User: The target is a MADF domain-containing protein from Neoptera, possibly just one domain of it: MEWPNETIAGFLTLYEGEPSLWNSKNAEHKNKNDQHDAWLRIKQNLKGGTIPLQEIKKKRDSLMGTYRKLRSKVCQSIKSGSGADEIYKPDWPFYNVMAHGWRWQFDSQDIVRCAKQTESN

The starting minibinder is: SELAALRRELFDIEMEIVFTQYLINKVLRAGPGSPAAKARLAELRDIKQNTINDFDATQARYDEVAAQ

In silico complex, binder last:
């Protein structure tokens, strides 16, 4: 089910508050019971608990999948185009936040990883 | 299989990198001038770097196994 942008933003705020789910240095990161409890807290606080837990987990994976799909389109436009005006620019509001910051800190890493993916294929 | 497990691990590590960067961007957009914001930013940057190192090590393992 498609979520309004407000619901996606609310989820991302709740997810930040559960480092066991995203911080590889968190002591609870490898504990399935602690992670499950974190997911239950997210469910309870997202839209009054009305969204099934499996839908929330699928949405987290879908957000990453959408990012990777849009990044793949950007990478293809870089490889086939030679000018900035020819680069594909996604209009998804969460792409620019995720990619811009990632690229700002490690812009050369993004470009290198696009090139390495092409050579692997 | 080992390759399938490594692919899943790489996907999870990439998701953690992306989310950590989202959090870094959030601190930067809110104004990183306070001591608390600066401490949070330093913490997040350390997490990101360690997670990138984990990605690179796991990718190297994947490439090694795939070459067998």
């Amino acid at each position: 089910m498609e979520w309004p942008n407000e619901t996606i933003a609310g989820f991302l705020t709740l997810y930040e508050g559960e480092p066991s789910l995203w911080n590889s240095k968190n002591a609870e990161h490898k504990n399935k019971n602690d992670q499950h409890d974190a997911w239950l807290r997210i469910k309870q606080n997202l839209k009054g608990g009305t969204i099934p837990l499996q839908e929330i987990k699928k949405k987290r994976d879908s957000l990453m999948g959408t990012y990777r799909k849009l990044r793949s389109k950007v990478c293809q436009s870089i490889k086939s185009g030679s000018g900035a005006d020819e680069i594909y620019k996604p209009d998804w509001p969460f792409y620019n936040v995720m990619a811009h910051g990632w690229r700002w800190q490690f812009d050369s890493q993004d470009i290198v990883r696009c090139a390495k993916q092409t050579e692997s294929n | 299989s080992e390759l399938a497990a490594l692919r899943r691990e790489l996907f999870d590590i990439e998701m953690e990198i992306v989310f950590t960067q989202y959090l870094i961007n959030k601190v930067l957009r809110a104004g990183p001038g306070s001591p608390a914001a600066k401490a949070r930013l330093a913490e997040l940057r350390d997490i990101k770097q360690n997670t990138i190192n984990d990605f690179d090590a796991t990718q190297a393992r994947y490439d090694e196994v795939a070459a067998q």

Where do they meet?

Advisor: The binder's first helix lies across a largely hydrophobic patch formed by target Leu12, Tyr15, Trp22 and Met64, bordered by Glu16, Arg60 and Arg68. Its second helix reaches the target loop from Asn23 to Lys25, as well as Arg113. None of these binders has been made or tested; all structures and binding effects are predictions.

User: Binder Leu23, in the first helix, rests against target Glu16 and Trp22. Does Leu23Thr disrupt association?

Advisor: Yes, association is predicted to suffer, and no reliable binding pose emerges. Threonine is shorter and more polar, so it probably covers the tryptophan less well.

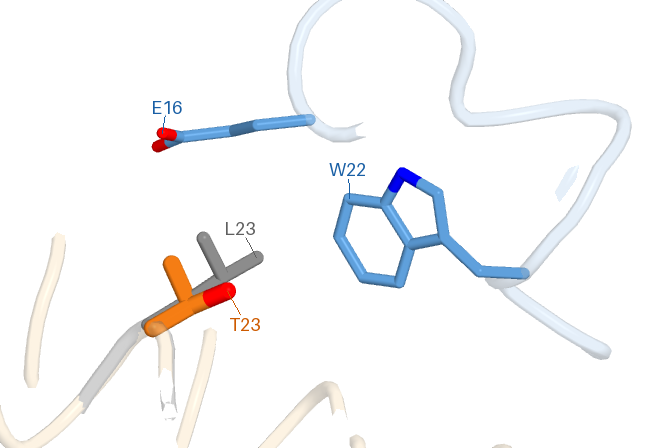
Leu23Thr overlaid on the earlier pose near target Glu16 and Trp22, with the old side chain gray, the new one orange and target residues blue. Here and below, any dashes link polar atoms that lie close in one sampled model; only those that persist from model to model count as bonds in the text.

User: I'd welcome your opinion on whether Leu23Asn, at that same contact, pushes affinity up or down.

Advisor: Down, by prediction, again without a dependable pose. Asparagine is close to leucine in size, which suggests that hydrophobic character matters beside target Trp22. Leu23 stays.

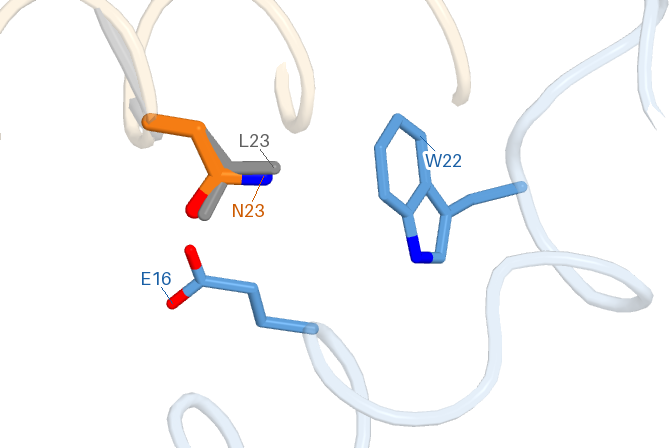
Leu23Asn overlaid on the earlier pose near target Glu16 and Trp22.

User: Binder Tyr22, next door, contacts target Leu12 and Val97. Which binds more tightly, the Tyr22Met variant or the running best?

Advisor: The running best, still the starting design, is predicted to. The variant cannot be placed with confidence. Methionine is hydrophobic, but its flexible chain may be a poor substitute for a broad, rigid ring.

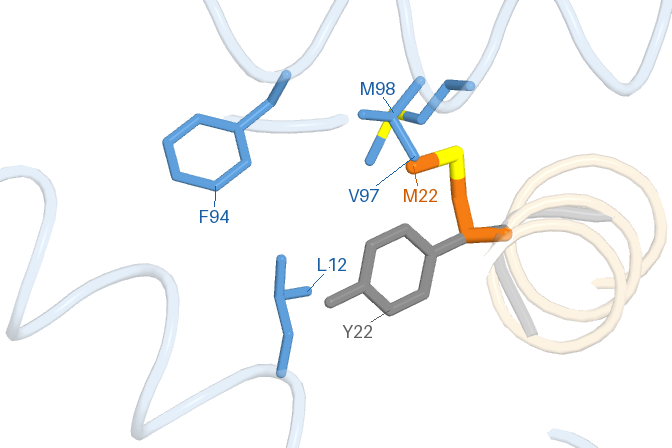
Tyr22Met overlaid on the earlier pose among target Leu12, Phe94, Val97 and Met98.

User: Binder Asp54, in the second helix, only grazes target Ser24. Rate Asp54Leu: helps, hurts, or neutral?

Advisor: It helps in the prediction and becomes the running best. The leucine just brushes target Ser24 and Lys30. Elsewhere, binder Arg8 and Phe11 gain contact with target Asp61, though Arg8 also nears the like-charged Arg60, and binder Glu14 loses its salt bridge to target Arg71. The local contacts hardly explain the gain; leucine's greater preference for helices may contribute.

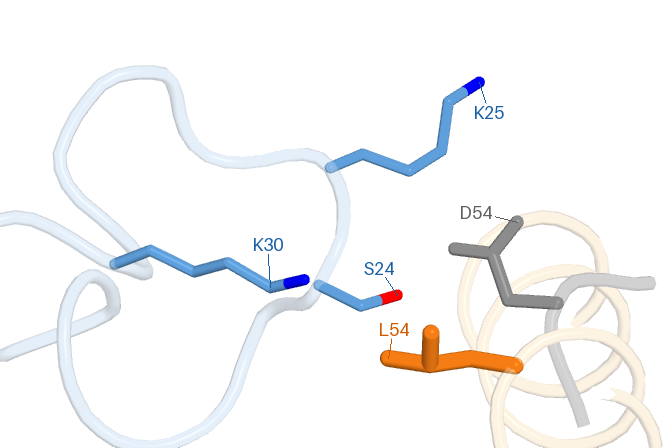
Asp54Leu near target Ser24, Lys25 and Lys30.

User: Binder Leu28, in the first helix, has no lasting contact with the target. After Leu28Asn, is binding more or less avid?

Advisor: Far less avid, the prediction suggests, with no trustworthy pose. Interface contacts don't account for this. The leucine may support the binder's own fold.

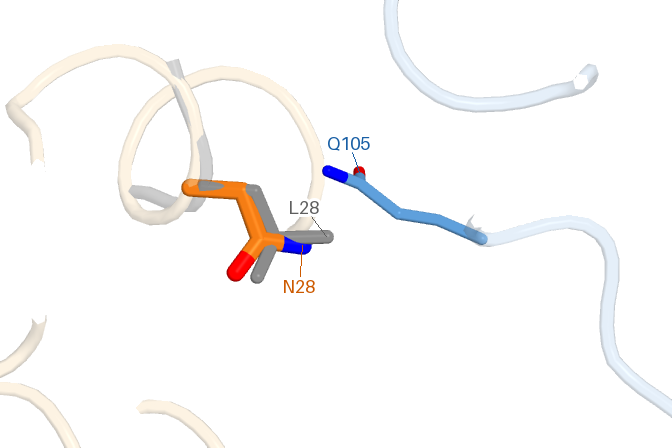
Leu28Asn overlaid on the earlier pose near target Gln105.

User: In the running best, binder Phe11 of the first helix leans on target Asp61. Does Phe11His disrupt association?

Advisor: Yes, severe disruption is predicted, and no convincing pose is found. Histidine keeps a ring while adding polarity, but the contacts give no clear reason for so large a loss.

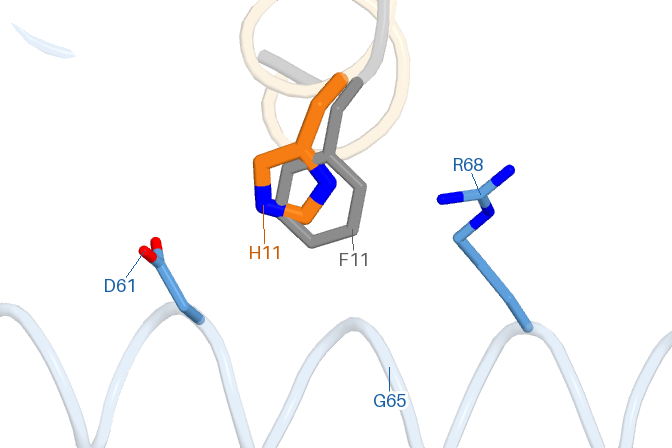
Phe11His overlaid on the earlier pose near target Asp61, Gly65 and Arg68.

User: Binder Lys26, also in the first helix, forms a salt bridge with target Glu16. Would you say Lys26His pushes affinity up or down?

Advisor: Sharply down, as modelled, and the pose becomes uncertain. Histidine is shorter and mostly uncharged, so it probably cannot replace lysine as the glutamate's partner.

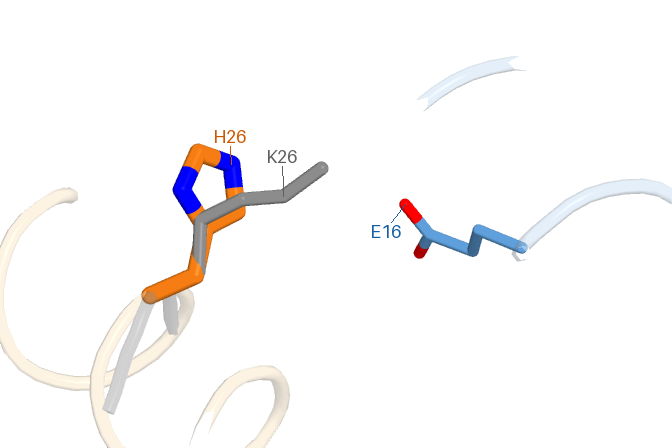
Lys26His overlaid on the earlier pose near target Glu16.

User: Return to binder Leu28, with no stable target contact. Which binds more tightly, the Leu28Gln variant or the running best?

Advisor: The running best, by a wide predicted margin; the variant has no reliable pose. Glutamine suits helices better than asparagine, yet both fare badly. That hints at a structural need for a hydrophobic side chain.

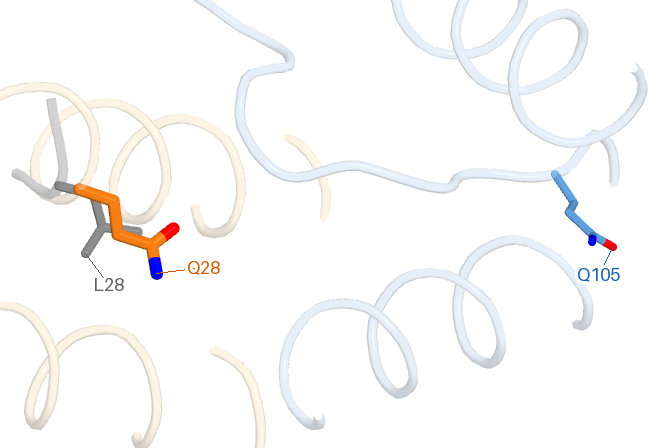
Leu28Gln near target Gln105.

User: Binder Asp56, in the second helix, currently forms a salt bridge with target Lys116. Does Asp56Glu help, hurt, or make no difference?

Advisor: It is predicted to hurt. The glutamate finds no steady partner, and binder Glu16 and Asn25 lose their packing against target His29 and Met98, respectively. The charge is unchanged, so the extra length may misplace the carboxylate. Asp56 stays.

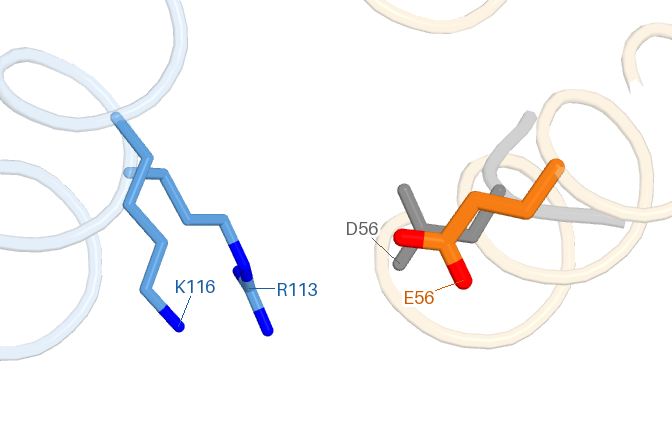
Asp56Glu near target Arg113 and Lys116.

User: Take binder Phe11 again, against target Asp61. After Phe11Asn, is the target bound more or less avidly?

Advisor: Apparently neither; predicted binding is about the same, and the mutation is not kept. Asparagine only skims target Arg68, while binder Glu14 loses packing on that arginine and binder Tyr22 and Asn25 lose contacts with target Met98. Since a small polar residue is tolerated, polarity alone cannot explain the histidine result.

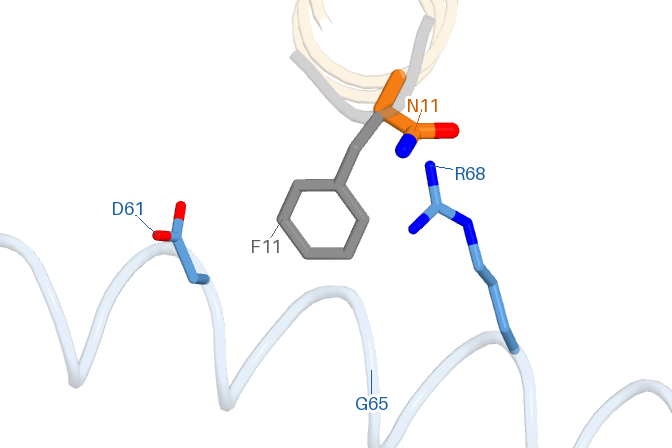
Phe11Asn near target Asp61, Gly65 and Arg68.

User: Does Phe11Trp, putting a larger ring at that contact with target Asp61, disrupt association?

Advisor: No, predicted association is essentially unaffected, so Phe11 remains. Tryptophan lies against target Met64, Gly65 and Arg68, and binder Glu14 regains its salt bridge to target Arg71. Packing is lost elsewhere, against target His29 and His100 and between binder Glu14 and target Arg68. These gains and losses may cancel.

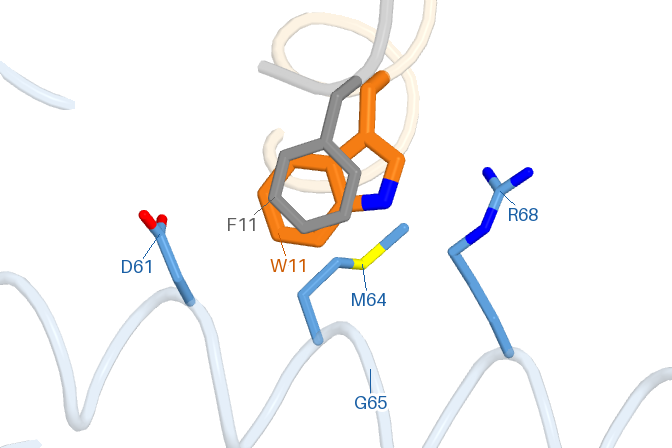
Phe11Trp near target Asp61, Met64, Gly65 and Arg68.

User: Binder Asn50, in the second helix, hydrogen-bonds to target Ser24 and touches Lys25. In your opinion, does Asn50His move affinity up or down?

Advisor: Up, by a large predicted margin, and it joins Asp54Leu in the running best. Histidine keeps the hydrogen bond and packs against both Ser24 and Lys25, while binder Ile52 gains contact with target Arg113. A polar ring probably suits this loop because it adds surface without giving up hydrogen bonding.

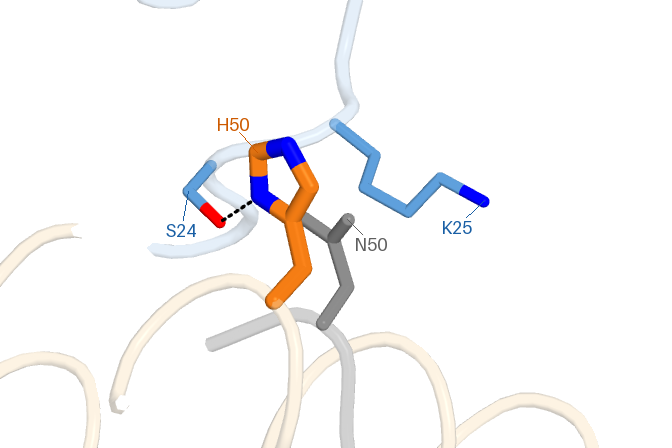
Asn50His beside target Ser24 and Lys25.

User: Binder Phe19, midway along the first helix, nestles among target Leu12, Tyr15, Glu16, Trp22 and Met64. Compare Phe19Arg with the running best: which binds more tightly?

Advisor: The running best is predicted to bind far more tightly, and the variant has no credible pose. Even with target Glu16 nearby, a charged side chain is probably costly in this largely hydrophobic pocket.

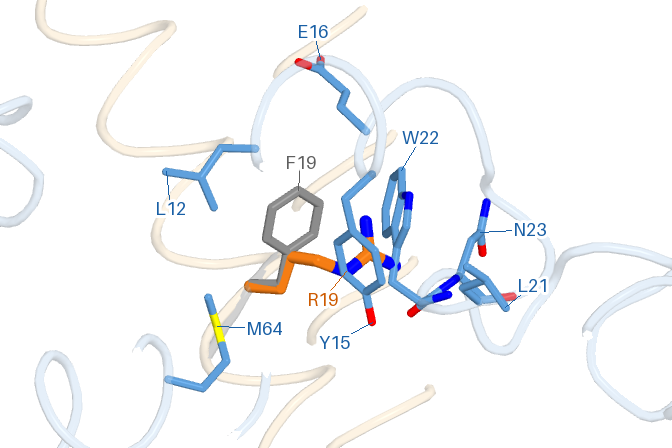
Phe19Arg overlaid on the earlier pose among target Leu12, Tyr15, Glu16, Trp22 and Met64.

User: Binder Lys26 still pairs with target Glu16. Rate Lys26Ala: helpful, harmful, or neutral?

Advisor: Very harmful, according to the prediction. Alanine makes no lasting contact, and the pose shifts. Binder Phe11 and Val18 pick up target Met64 and Met98, respectively, but binder Phe19, Lys48 and Ile52 lose their contacts with target Met64, Asp110 and Arg113, in that order. Together with the histidine result, this suggests that the salt bridge helps hold the binder in position.

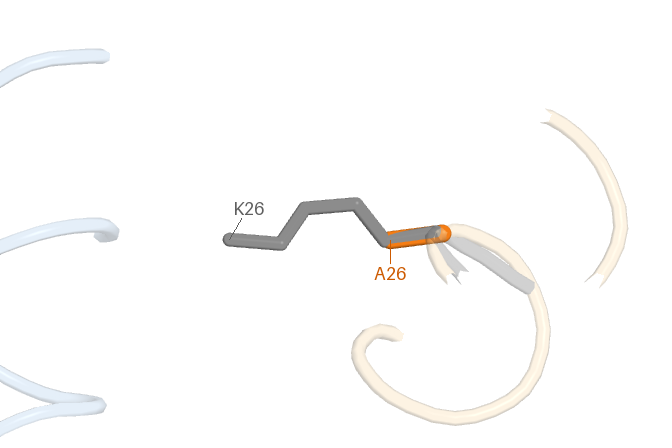
Lys26Ala with the old binder overlaid on the new pose, and no target residue close enough to be drawn.

User: Binder Met15, in the first helix, now lies against target Met64. After Met15Phe, is binding more or less avid?

Advisor: More avid in the prediction, so it is carried forward. The ring reaches target Tyr15 and Arg60 as well as Met64. Binder Phe11 and Glu14 also gain contact with Met64 as Phe19 loses it, and binder Asp12 forms a salt bridge with target Arg60. The broad nonpolar ring probably fills this space better than methionine.

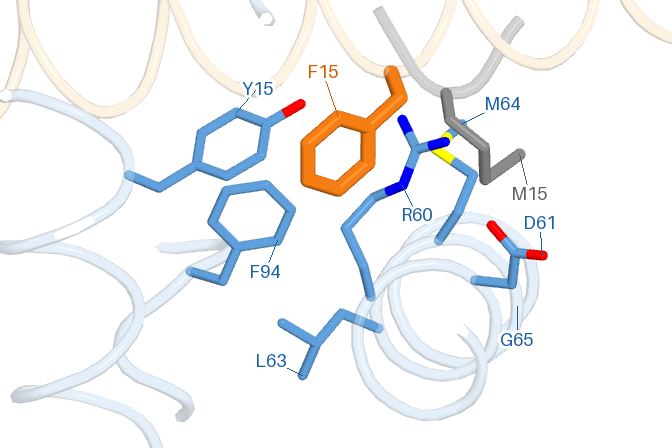
Met15Phe among target Tyr15, Arg60, Met64 and Phe94.

User: Binder Tyr22 now rests on target Leu12. Does Tyr22Gln disrupt association?

Advisor: Yes, the predicted disruption is large, leaving no dependable pose. Neither polar glutamine nor hydrophobic methionine replaces the tyrosine, which points to the value of its ring against this surface.

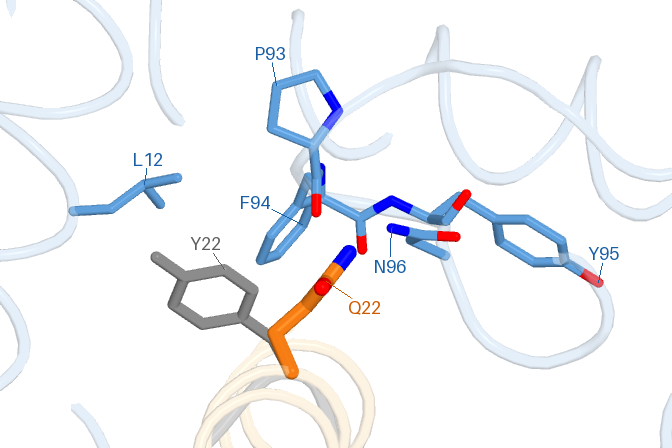
Tyr22Gln overlaid on the earlier pose near target Leu12, Pro93 and Phe94.

User: Binder Phe19 now contacts target Leu12, Tyr15, Glu16 and Trp22. What is your view: does Phe19Leu send affinity up or down?

Advisor: Far down, as computed. Leucine still touches Tyr15 and Trp22 but no longer reaches Leu12 or Glu16. Considering arginine too, the pocket seems to need both hydrophobicity and an aromatic ring's size and shape.

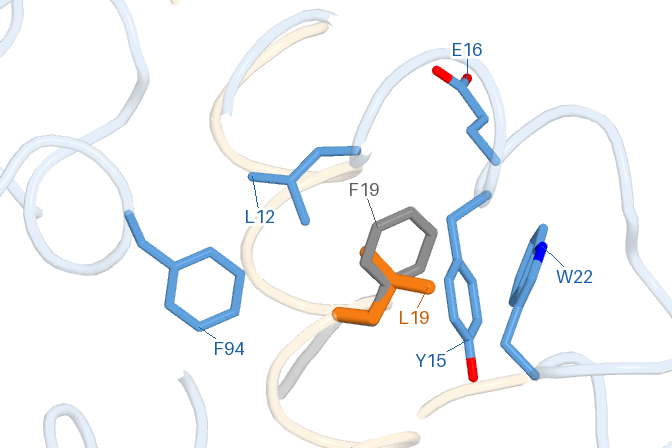
Phe19Leu among target Leu12, Tyr15, Glu16 and Trp22.

User: Binder Phe15 sits against target Tyr15, Arg60 and Met64. Which binds more tightly, the Phe15Tyr variant or the running best?

Advisor: The running best, by a large predicted margin. Tyrosine touches the same target residues, and the only contact lost is packing between binder Glu16 and target His29, which hardly explains the drop. The added hydroxyl may be crowded, or buried without a partner.

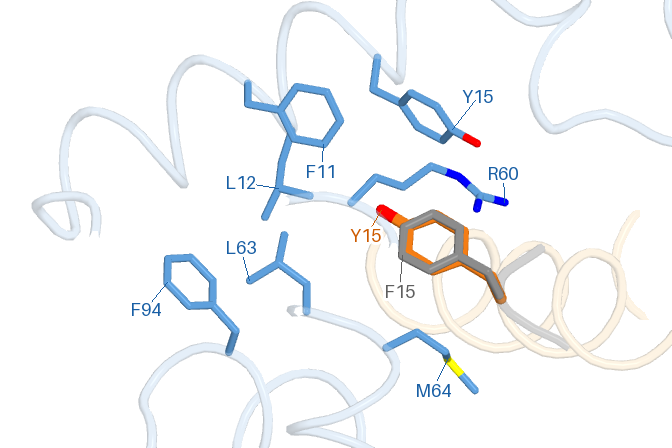
Phe15Tyr among target Tyr15, Arg60, Leu63, Met64 and Phe94.

User: Which design comes out best overall?

Advisor: The one combining Met15Phe, Asn50His and Asp54Leu, which is predicted to bind far better than the start and has a confidently modelled interface: SELAALRRELFDIEFEIVFTQYLINKVLRAGPGSPAAKARLAELRDIKQHTINLFDATQARYDEVAAQ

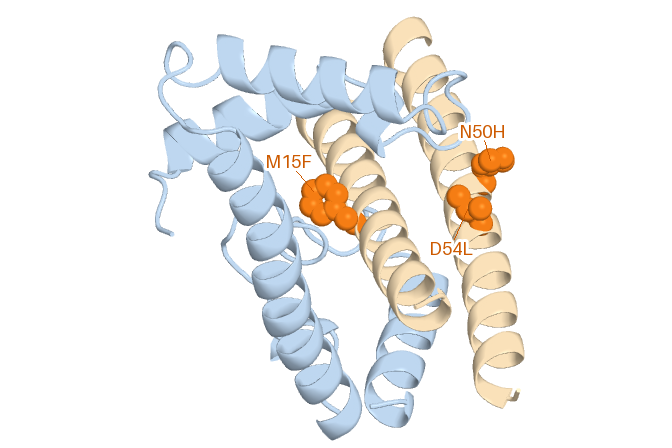
The whole final complex, with the target pale blue, the binder pale orange and the side chains that differ from the start as orange spheres.

User: What does this target want from a binder?

Advisor: The predictions favor an aromatic and hydrophobic face on the binder's first helix: Phe15 against target Tyr15, Arg60 and Met64; Phe19 in the pocket around target Tyr15 and Trp22; Tyr22 on target Leu12; and Leu23 over target Trp22. Beside this face, they favor a long, positive side chain, binder Lys26, paired with target Glu16.

On the second helix, they favor histidine at 50 to hydrogen-bond and pack against the target's Ser24 loop, leucine over aspartate at 54, and the shorter aspartate over glutamate at 56, near target Arg113 and Lys116. Binder position 11 is more permissive, accepting phenylalanine, tryptophan or asparagine, though not histidine.

They argue against adding a hydroxyl at binder position 15, removing the rings at 19 and 22, losing the charge at 26, and placing polar residues at 23 or 28, even though Leu28 makes no steady contact with the target.